# Tuning a nanobody against a BamE domain-containing protein

A tyrosine on one of the target's strands offers a binder both an aromatic face to lean against and a hydroxyl for hydrogen bonding. Around it lie another tyrosine, several aliphatic side chains and a pair of lysines. The target is a bacterial outer membrane protein assembly factor BamE domain-containing protein, possibly one domain of it, and the binder is a nanobody.

Target sequence: MVSTLTILTFYPSCTTAQDDEILMLQKKISELENRIKELEGILMIYKEPEKILSETGQGWQNKKNWRSLKPGMTEEQVRAVLGEPIKRINGIKTLWYYPNIFSSYVSFDENGRLTMWNEP

Starting nanobody: QVQLQESGGGLVQPGGSLRLSCAASGSFYYIWLMGWYRQAPGKQREQVATIFDDEDTVYADSVKGRFTISRDNAKNTVYLQMNSLKPEDTAVYYCNALASLSDGKLEFSWGQGTQVTVSS

Computed backbone of the complex, before any changes:
Amino acid sequence: MVSTLTILTFYPSCTTAQDDEILMLQKKISELENRIKELEGILMIYKEPEKILSETGQGWQNKKNWRSLKPGMTEEQVRAVLGEPIKRINGIKTLWYYPNIFSSYVSFDENGRLTMWNEP
Amino acid sequence: QVQLQESGGGLVQPGGSLRLSCAASGSFYYIWLMGWYRQAPGKQREQVATIFDDEDTVYADSVKGRFTISRDNAKNTVYLQMNSLKPEDTAVYYCNALASLSDGKLEFSWGQGTQVTVSS
């Protein structure tokens, strides 16, 4: 039989060491999170202007984004590339209108799949 | 093919009014929108006003409250009432339309433009 005194002396010392290690790891996590945020900011500076316009919801102003469209894209995929249209027309066809310098549209079939568009 | 014929341009003093008309003719099945763009010397072409098949309208901020777009569906004609004209409104005004053509194409068509000059 193990003595009650021996059992009591083994348990308290491990808790203090683990608490210090957890605190140090938490500090490291915070430092790494700050570094990730800084690196993400640097990466945004090197991104092409077309990518920045897409991420701000104004991708329709960039001609390269129009050239990346492919038949069969969903409305969500088109919105991610071009951003919100100024007008959505829902009738015999679903059309999205963008007021580019030469006017542009995209159209979708009854299943919400991209079918036609004009490139600016 | 859609042919667009503009009329109503001219020379007017500041504070005056003009009414532009644009009549659509040709081989089309349905007109989704009609509108007006303008281009001043040395500037990019810009949207002025657009009216959609549901009669919703969109205006450039610089013309809101002064210009009114309307249409006559029976004549496939769009009108632009321009009031309180300013020298900054001087431009060539172009009519456009997005139409489903009889051959199944969906295209923007443009008029040849009509000159509006606002000068004292």

All structures here are models, and every verdict on binding comes from a calculation on the modelled interface, not from an experiment. Residues are numbered sequentially along each chain, without an antibody numbering scheme. Each mutant carries one nanobody mutation and is compared with the parent, the best design up to that point.

## The CDRs across the strands

The mutation p.Asp56Glu, in CDR2, is computed to be unfavorable. In the parent, Asp56 lies against target Lys87 and forms a salt bridge with it, whereas the mutant cannot be placed reliably. Glutamate keeps the charge but adds a methylene, so the reach of the acid probably matters.

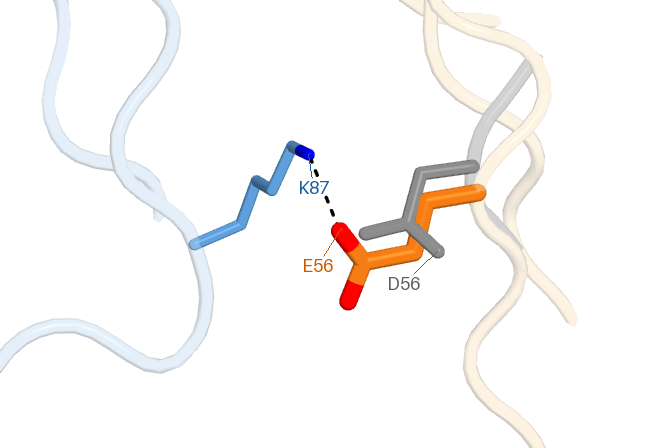
The p.Asp56Glu mutation beside target Lys87, with the old side chain gray, the new one orange and target residues blue. Throughout, dashed lines are the polar contacts of just the one model drawn; the text counts only contacts that most of the models share.

With p.Leu98Pro, in CDR3, predicted affinity decreases sharply. Leu98 rests against target Tyr105, and the proline mutant has no dependable binding geometry. Proline shortens the side chain and removes a backbone NH, which may disturb the base of the loop.

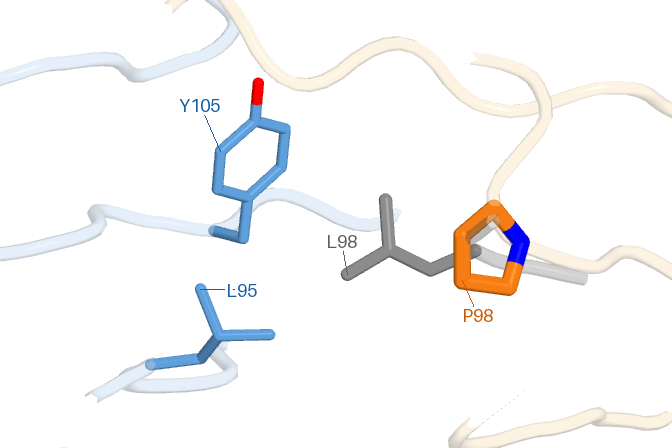
The p.Leu98Pro mutant overlaid on the parent's pose, near target Leu95 and Tyr105.

In CDR1, p.Tyr29Thr leaves predicted affinity about the same. Neither side chain makes a lasting contact with the target, so the ring seems dispensable in this parent. Tyr29 stays.

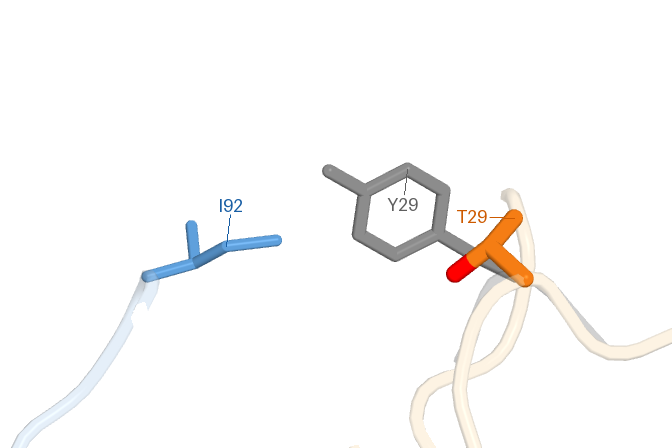
The p.Tyr29Thr mutation with target Ile92.

The CDR2 mutation p.Thr50Val is computed to be strongly unfavorable. Thr50 sits against target Tyr97, the tyrosine at the center of the site, and with valine the pose becomes uncertain. The two side chains are nearly the same shape, which points to a role for the hydroxyl, although the contacts with the target do not show one.

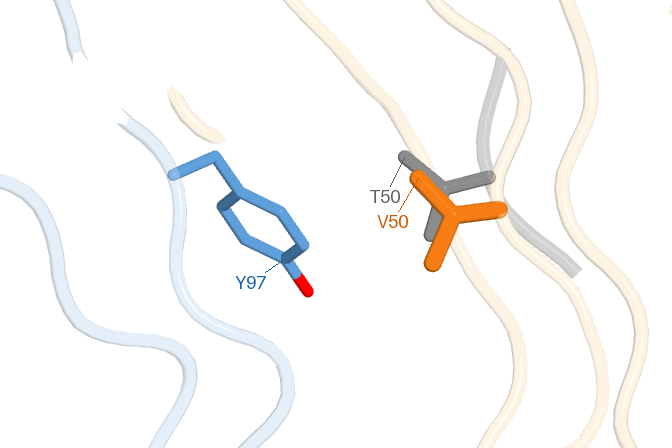
The p.Thr50Val mutation beside target Tyr97.

For p.Phe108Met, in CDR3, predicted affinity barely moves. Phe108 spreads over target Tyr97, Ser103, Ser104, Tyr105 and Asn118, while methionine keeps only Ser103. Hydrogen bonds from nanobody Tyr37 to target Ser103 and from the nanobody Leu106 backbone to target Tyr105 also disappear, though Leu106 gains target Lys93. The ring's broad footprint is apparently not essential, but the parent is retained.

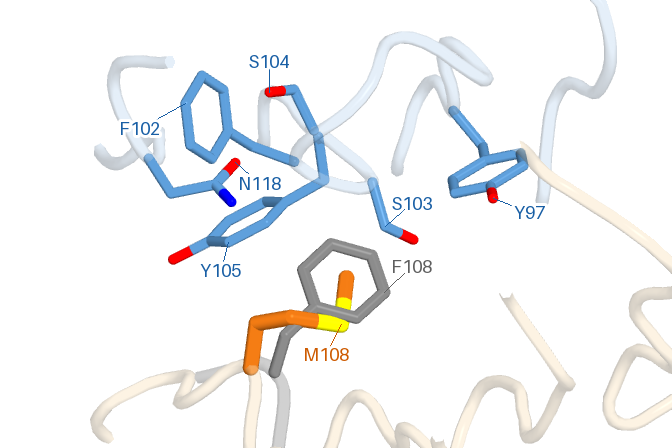
The p.Phe108Met mutation among target Tyr97, Ser103, Tyr105 and Asn118.

At the same position, p.Phe108Gln brings a large decrease in predicted affinity. The ring's contacts give way to a complex that cannot be modelled with confidence. Glutamine is about as long as methionine, so its polar amide is the likely problem.

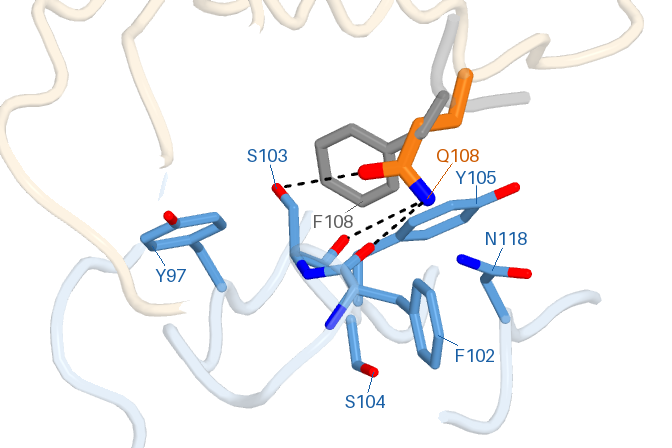
The p.Phe108Gln mutation among target Tyr97, Ser103, Tyr105 and Asn118.

Predicted affinity decreases steeply with p.Asp54Tyr, in CDR2. Like its neighbor Asp56, Asp54 forms a salt bridge with target Lys87. A bulky, neutral tyrosine cannot supply that charge pairing, and the mutant finds no well-defined pose.

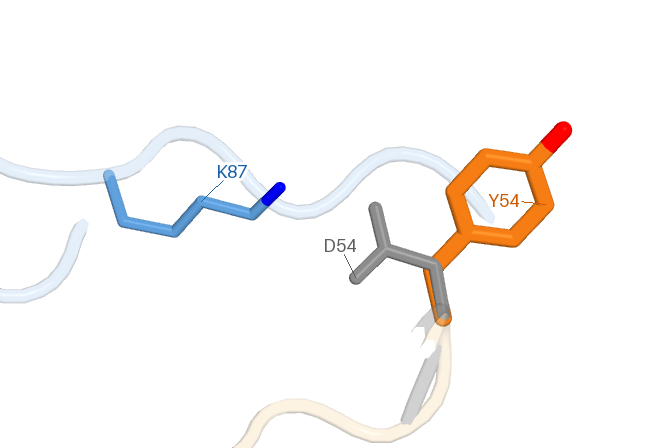
The p.Asp54Tyr mutant overlaid on the parent's pose, beside target Lys87.

In CDR1, p.Leu33Gln is computed to be highly unfavorable. Leu33 contacts target Tyr97, while the glutamine mutant's placement is unresolved. Covering an amide with an aromatic ring probably costs it water partners without replacing them.

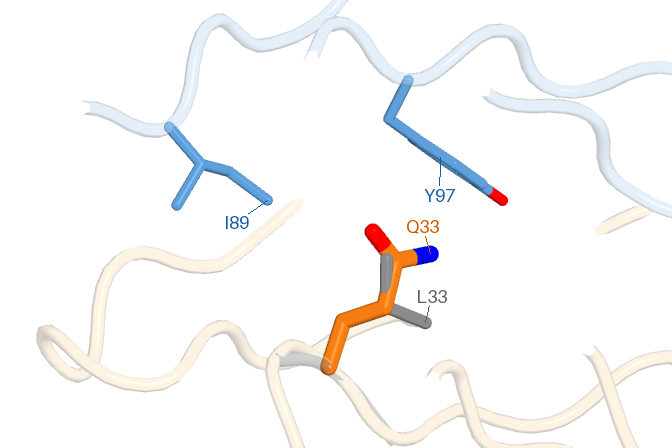
The p.Leu33Gln mutant overlaid on the parent's pose, near target Ile89 and Tyr97.

The mutant p.Leu98Arg shows a large drop in predicted affinity. A compact hydrocarbon against target Tyr105 becomes a long, charged chain, and no reliable complex emerges. Together with the proline result, this suggests that the position is sensitive to shape and perhaps to charge.

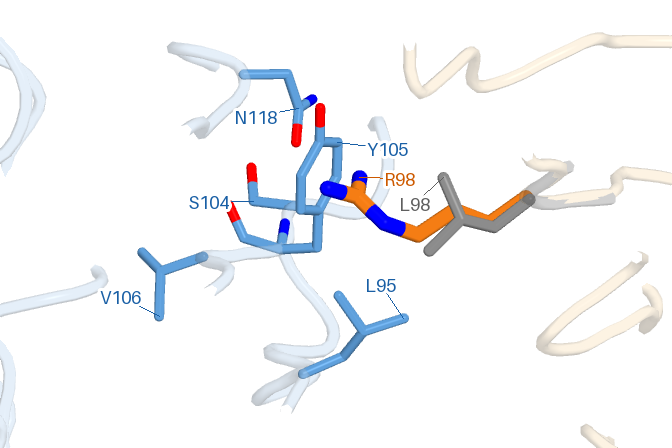
The p.Leu98Arg mutant overlaid on the parent's pose, near target Leu95, Tyr105 and Asn118.

## The central tyrosines and the neighboring isoleucines

With p.Phe108Val, predicted affinity increases, and this mutant becomes the parent. Of the ring's partners, valine keeps only target Tyr105. The same hydrogen bonds are lost as with methionine, and nanobody Leu106 again reaches target Lys93, but now framework Arg45 also hydrogen-bonds to the backbone of target Ile101. A compact nonpolar side chain may let the neighboring framework settle more closely, so a smaller footprint need not be a loss.

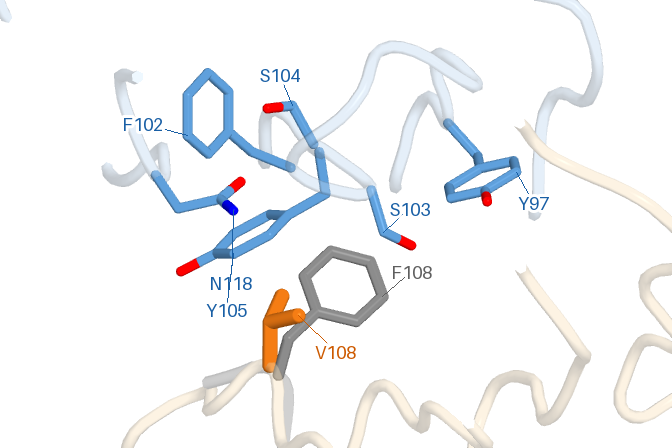
The p.Phe108Val mutation among target Tyr97, Ser103, Tyr105 and Asn118.

Predicted affinity decreases with p.Asp53Gly, in CDR2. Asp53 only grazes target Ile89, and glycine makes no persistent contact. So small a loss hardly explains the result, but glycine may loosen the loop that presents Asp54 and Asp56 to the target.

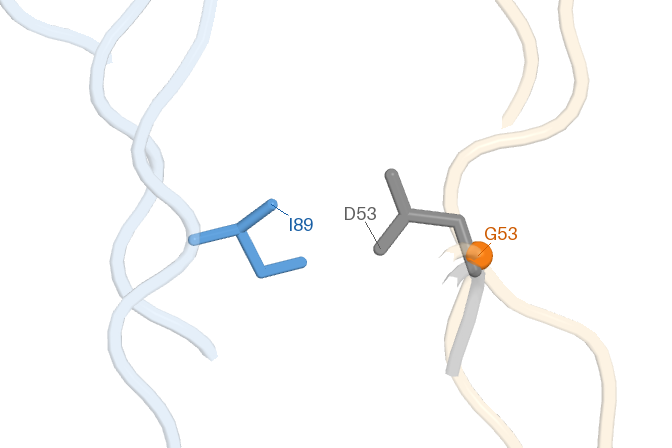
The p.Asp53Gly mutation near target Ile89.

The CDR1 mutation p.Trp32Phe is computed to be favorable and is carried forward. In the parent, Trp32 touches target Ile89, Lys93 and Leu95. Phenylalanine keeps these and adds target Ile92, which nanobody Tyr30 now reaches too. The smaller ring seems to fit this largely aliphatic patch better, letting CDR1 close around Ile92.

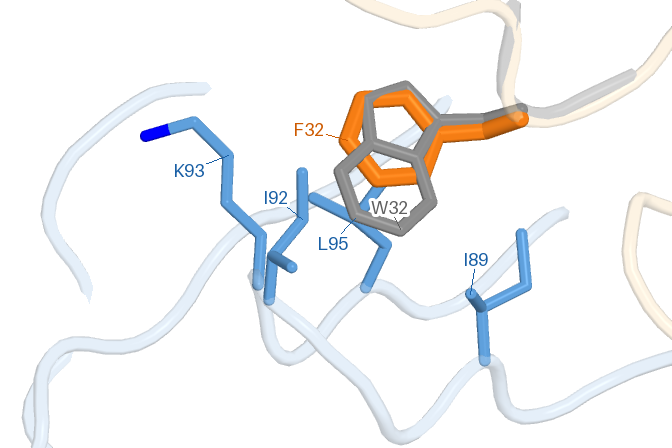
The p.Trp32Phe mutation among target Ile89, Ile92, Lys93 and Leu95.

For p.Val108Ala, predicted affinity decreases markedly. Valine rests on target Tyr105, whereas alanine merely brushes target Asn118, and the bond from nanobody Arg45 to the target Ile101 backbone is lost. Position 108 appears to need more nonpolar bulk than a methyl group provides.

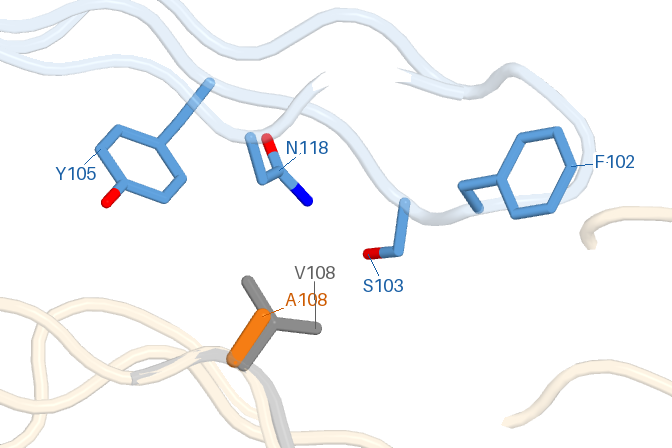
The p.Val108Ala mutation near target Ser103, Tyr105 and Asn118.

In CDR3, p.Leu106Gln is computed to be unfavorable. Leucine meets target Lys93, Tyr105 and Met116, and glutamine trades Met116 for Leu95. The side chain is still at the interface, but an amide probably suits these mostly hydrophobic neighbors less well.

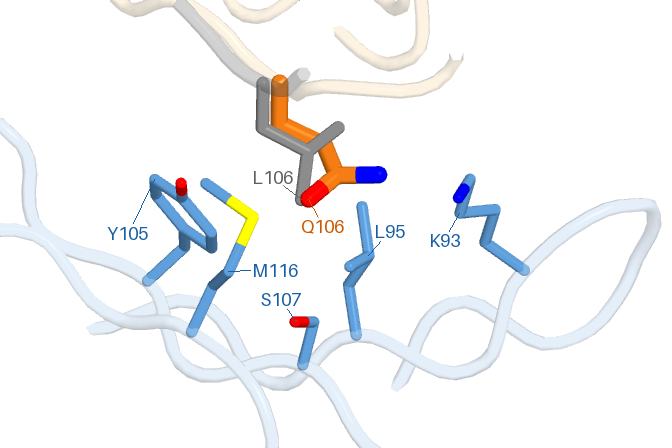
The p.Leu106Gln mutation among target Lys93, Leu95, Tyr105 and Met116.

The mutation p.Leu98Ile increases predicted affinity and joins the parent. Leucine touches only target Tyr105, while isoleucine spans Tyr97 and Tyr105. Elsewhere, nanobody Tyr37 regains its hydrogen bond to target Ser103, Leu106 adds target Leu95, and Val108 adds target Asn118. Unlike proline or arginine, isoleucine preserves leucine's size and hydrophobicity, and its branch nearer the backbone may fit the tyrosine pair better.

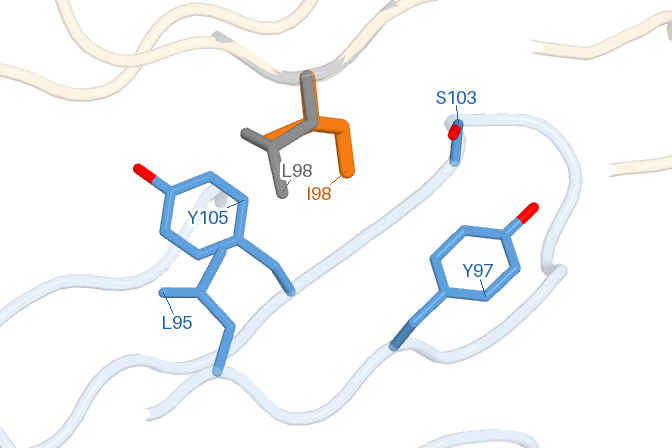
The p.Leu98Ile mutation beside target Leu95, Tyr97, Ser103 and Tyr105.

## Lys87 and the rim of the site

The mutation p.Asp54Thr is computed to be very unfavorable. It removes the acid's salt bridge to target Lys87 and leaves the pose in doubt. Since a small neutral residue fares as poorly as tyrosine did, the missing charge is a likelier cause than crowding.

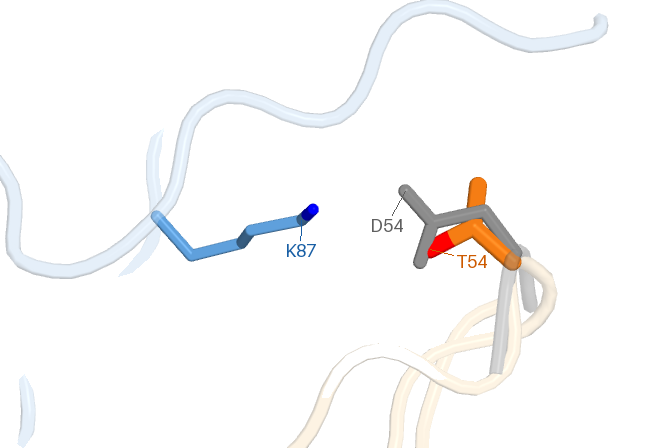
The p.Asp54Thr mutant overlaid on the parent's pose, beside target Lys87.

With p.Tyr30Gln, in CDR1, predicted affinity decreases. Tyr30 leans on target Ile92, but glutamine finds no stable partner. Nanobody Tyr29 and Phe32 also lose Ile92, and Phe32 loses target Lys93, suggesting that the ring helps hold this whole stretch of CDR1 against the target loop.

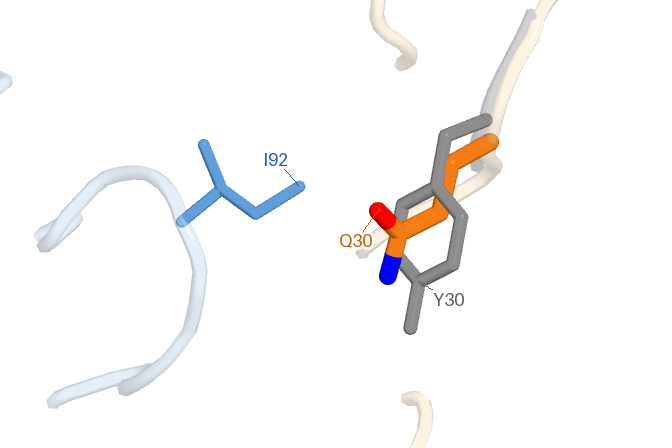
The p.Tyr30Gln mutation beside target Ile92.

A large decrease in predicted affinity follows p.Phe52Tyr, in CDR2. Phe52 nestles among target Lys87, Ile89 and Tyr97, and the tyrosine mutant cannot be positioned with any certainty. The only addition is a hydroxyl, which may lack room or a hydrogen-bonding partner there.

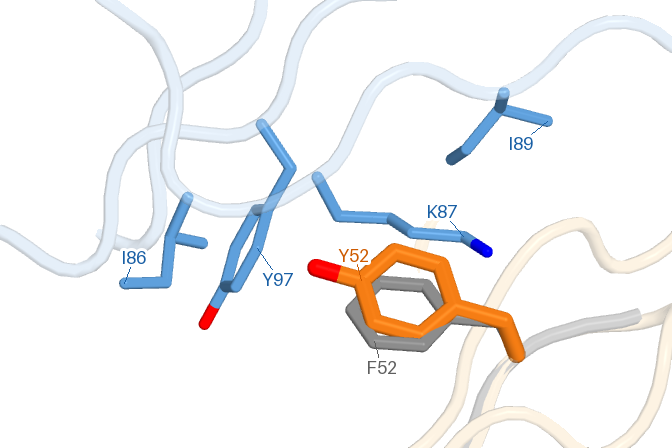
The p.Phe52Tyr mutant overlaid on the parent's pose, near target Ile86, Lys87, Ile89 and Tyr97.

In CDR3, p.Lys105Asn is computed to be roughly neutral. Both lysine and asparagine only skim target Met116, so this side chain probably contributes little. The parent keeps its lysine.

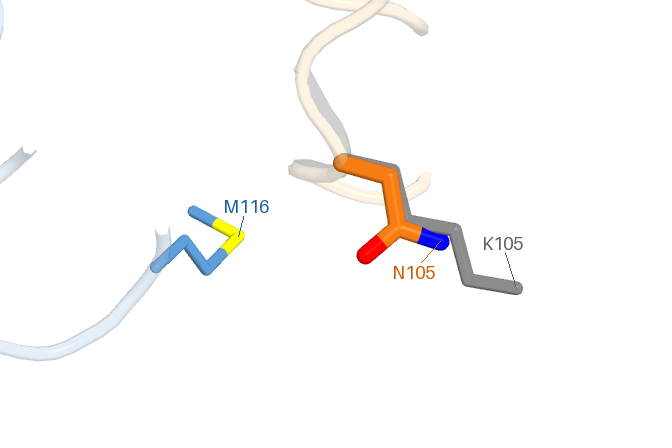
The p.Lys105Asn mutation near target Met116.

## The whole interface

The best design combines p.Trp32Phe, p.Leu98Ile and p.Phe108Val. Its predicted affinity is far higher than that of the starting nanobody, and its interface is modelled with confidence.

Final nanobody: QVQLQESGGGLVQPGGSLRLSCAASGSFYYIFLMGWYRQAPGKQREQVATIFDDEDTVYADSVKGRFTISRDNAKNTVYLQMNSLKPEDTAVYYCNAIASLSDGKLEVSWGQGTQVTVSS

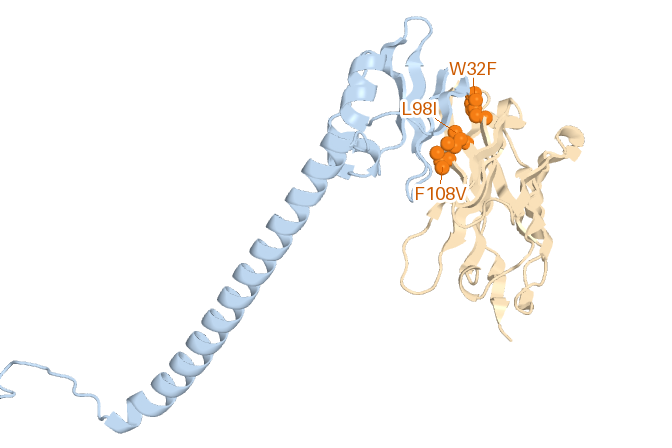
The final complex, with the target pale blue, the nanobody pale orange and the side chains that differ from the start shown as orange spheres.

The predictions favor closely fitted hydrophobic side chains over target Tyr97 and Tyr105: leucine at nanobody positions 33 and 106, isoleucine at 98 and valine at 108. Around target Ile89 and Ile92, they favor phenylalanine at nanobody positions 32 and 52 and tyrosine at 30. Target Lys87 is best served by aspartates at both 54 and 56, with nanobody Thr50 and Asp53 left in place nearby. The models also show nanobody Tyr37, Arg45 and Asn96 hydrogen-bonding to the target segment from Tyr97 to Ser103, though no mutant tests them directly.

The calculations argue against glutamine in the hydrophobic contacts, neutral residues at 54, proline or arginine at 98, and alanine at 108. Even conservative changes call for care: a longer acid at 56, an added hydroxyl at 52 and a missing hydroxyl at 50 are all predicted to weaken binding.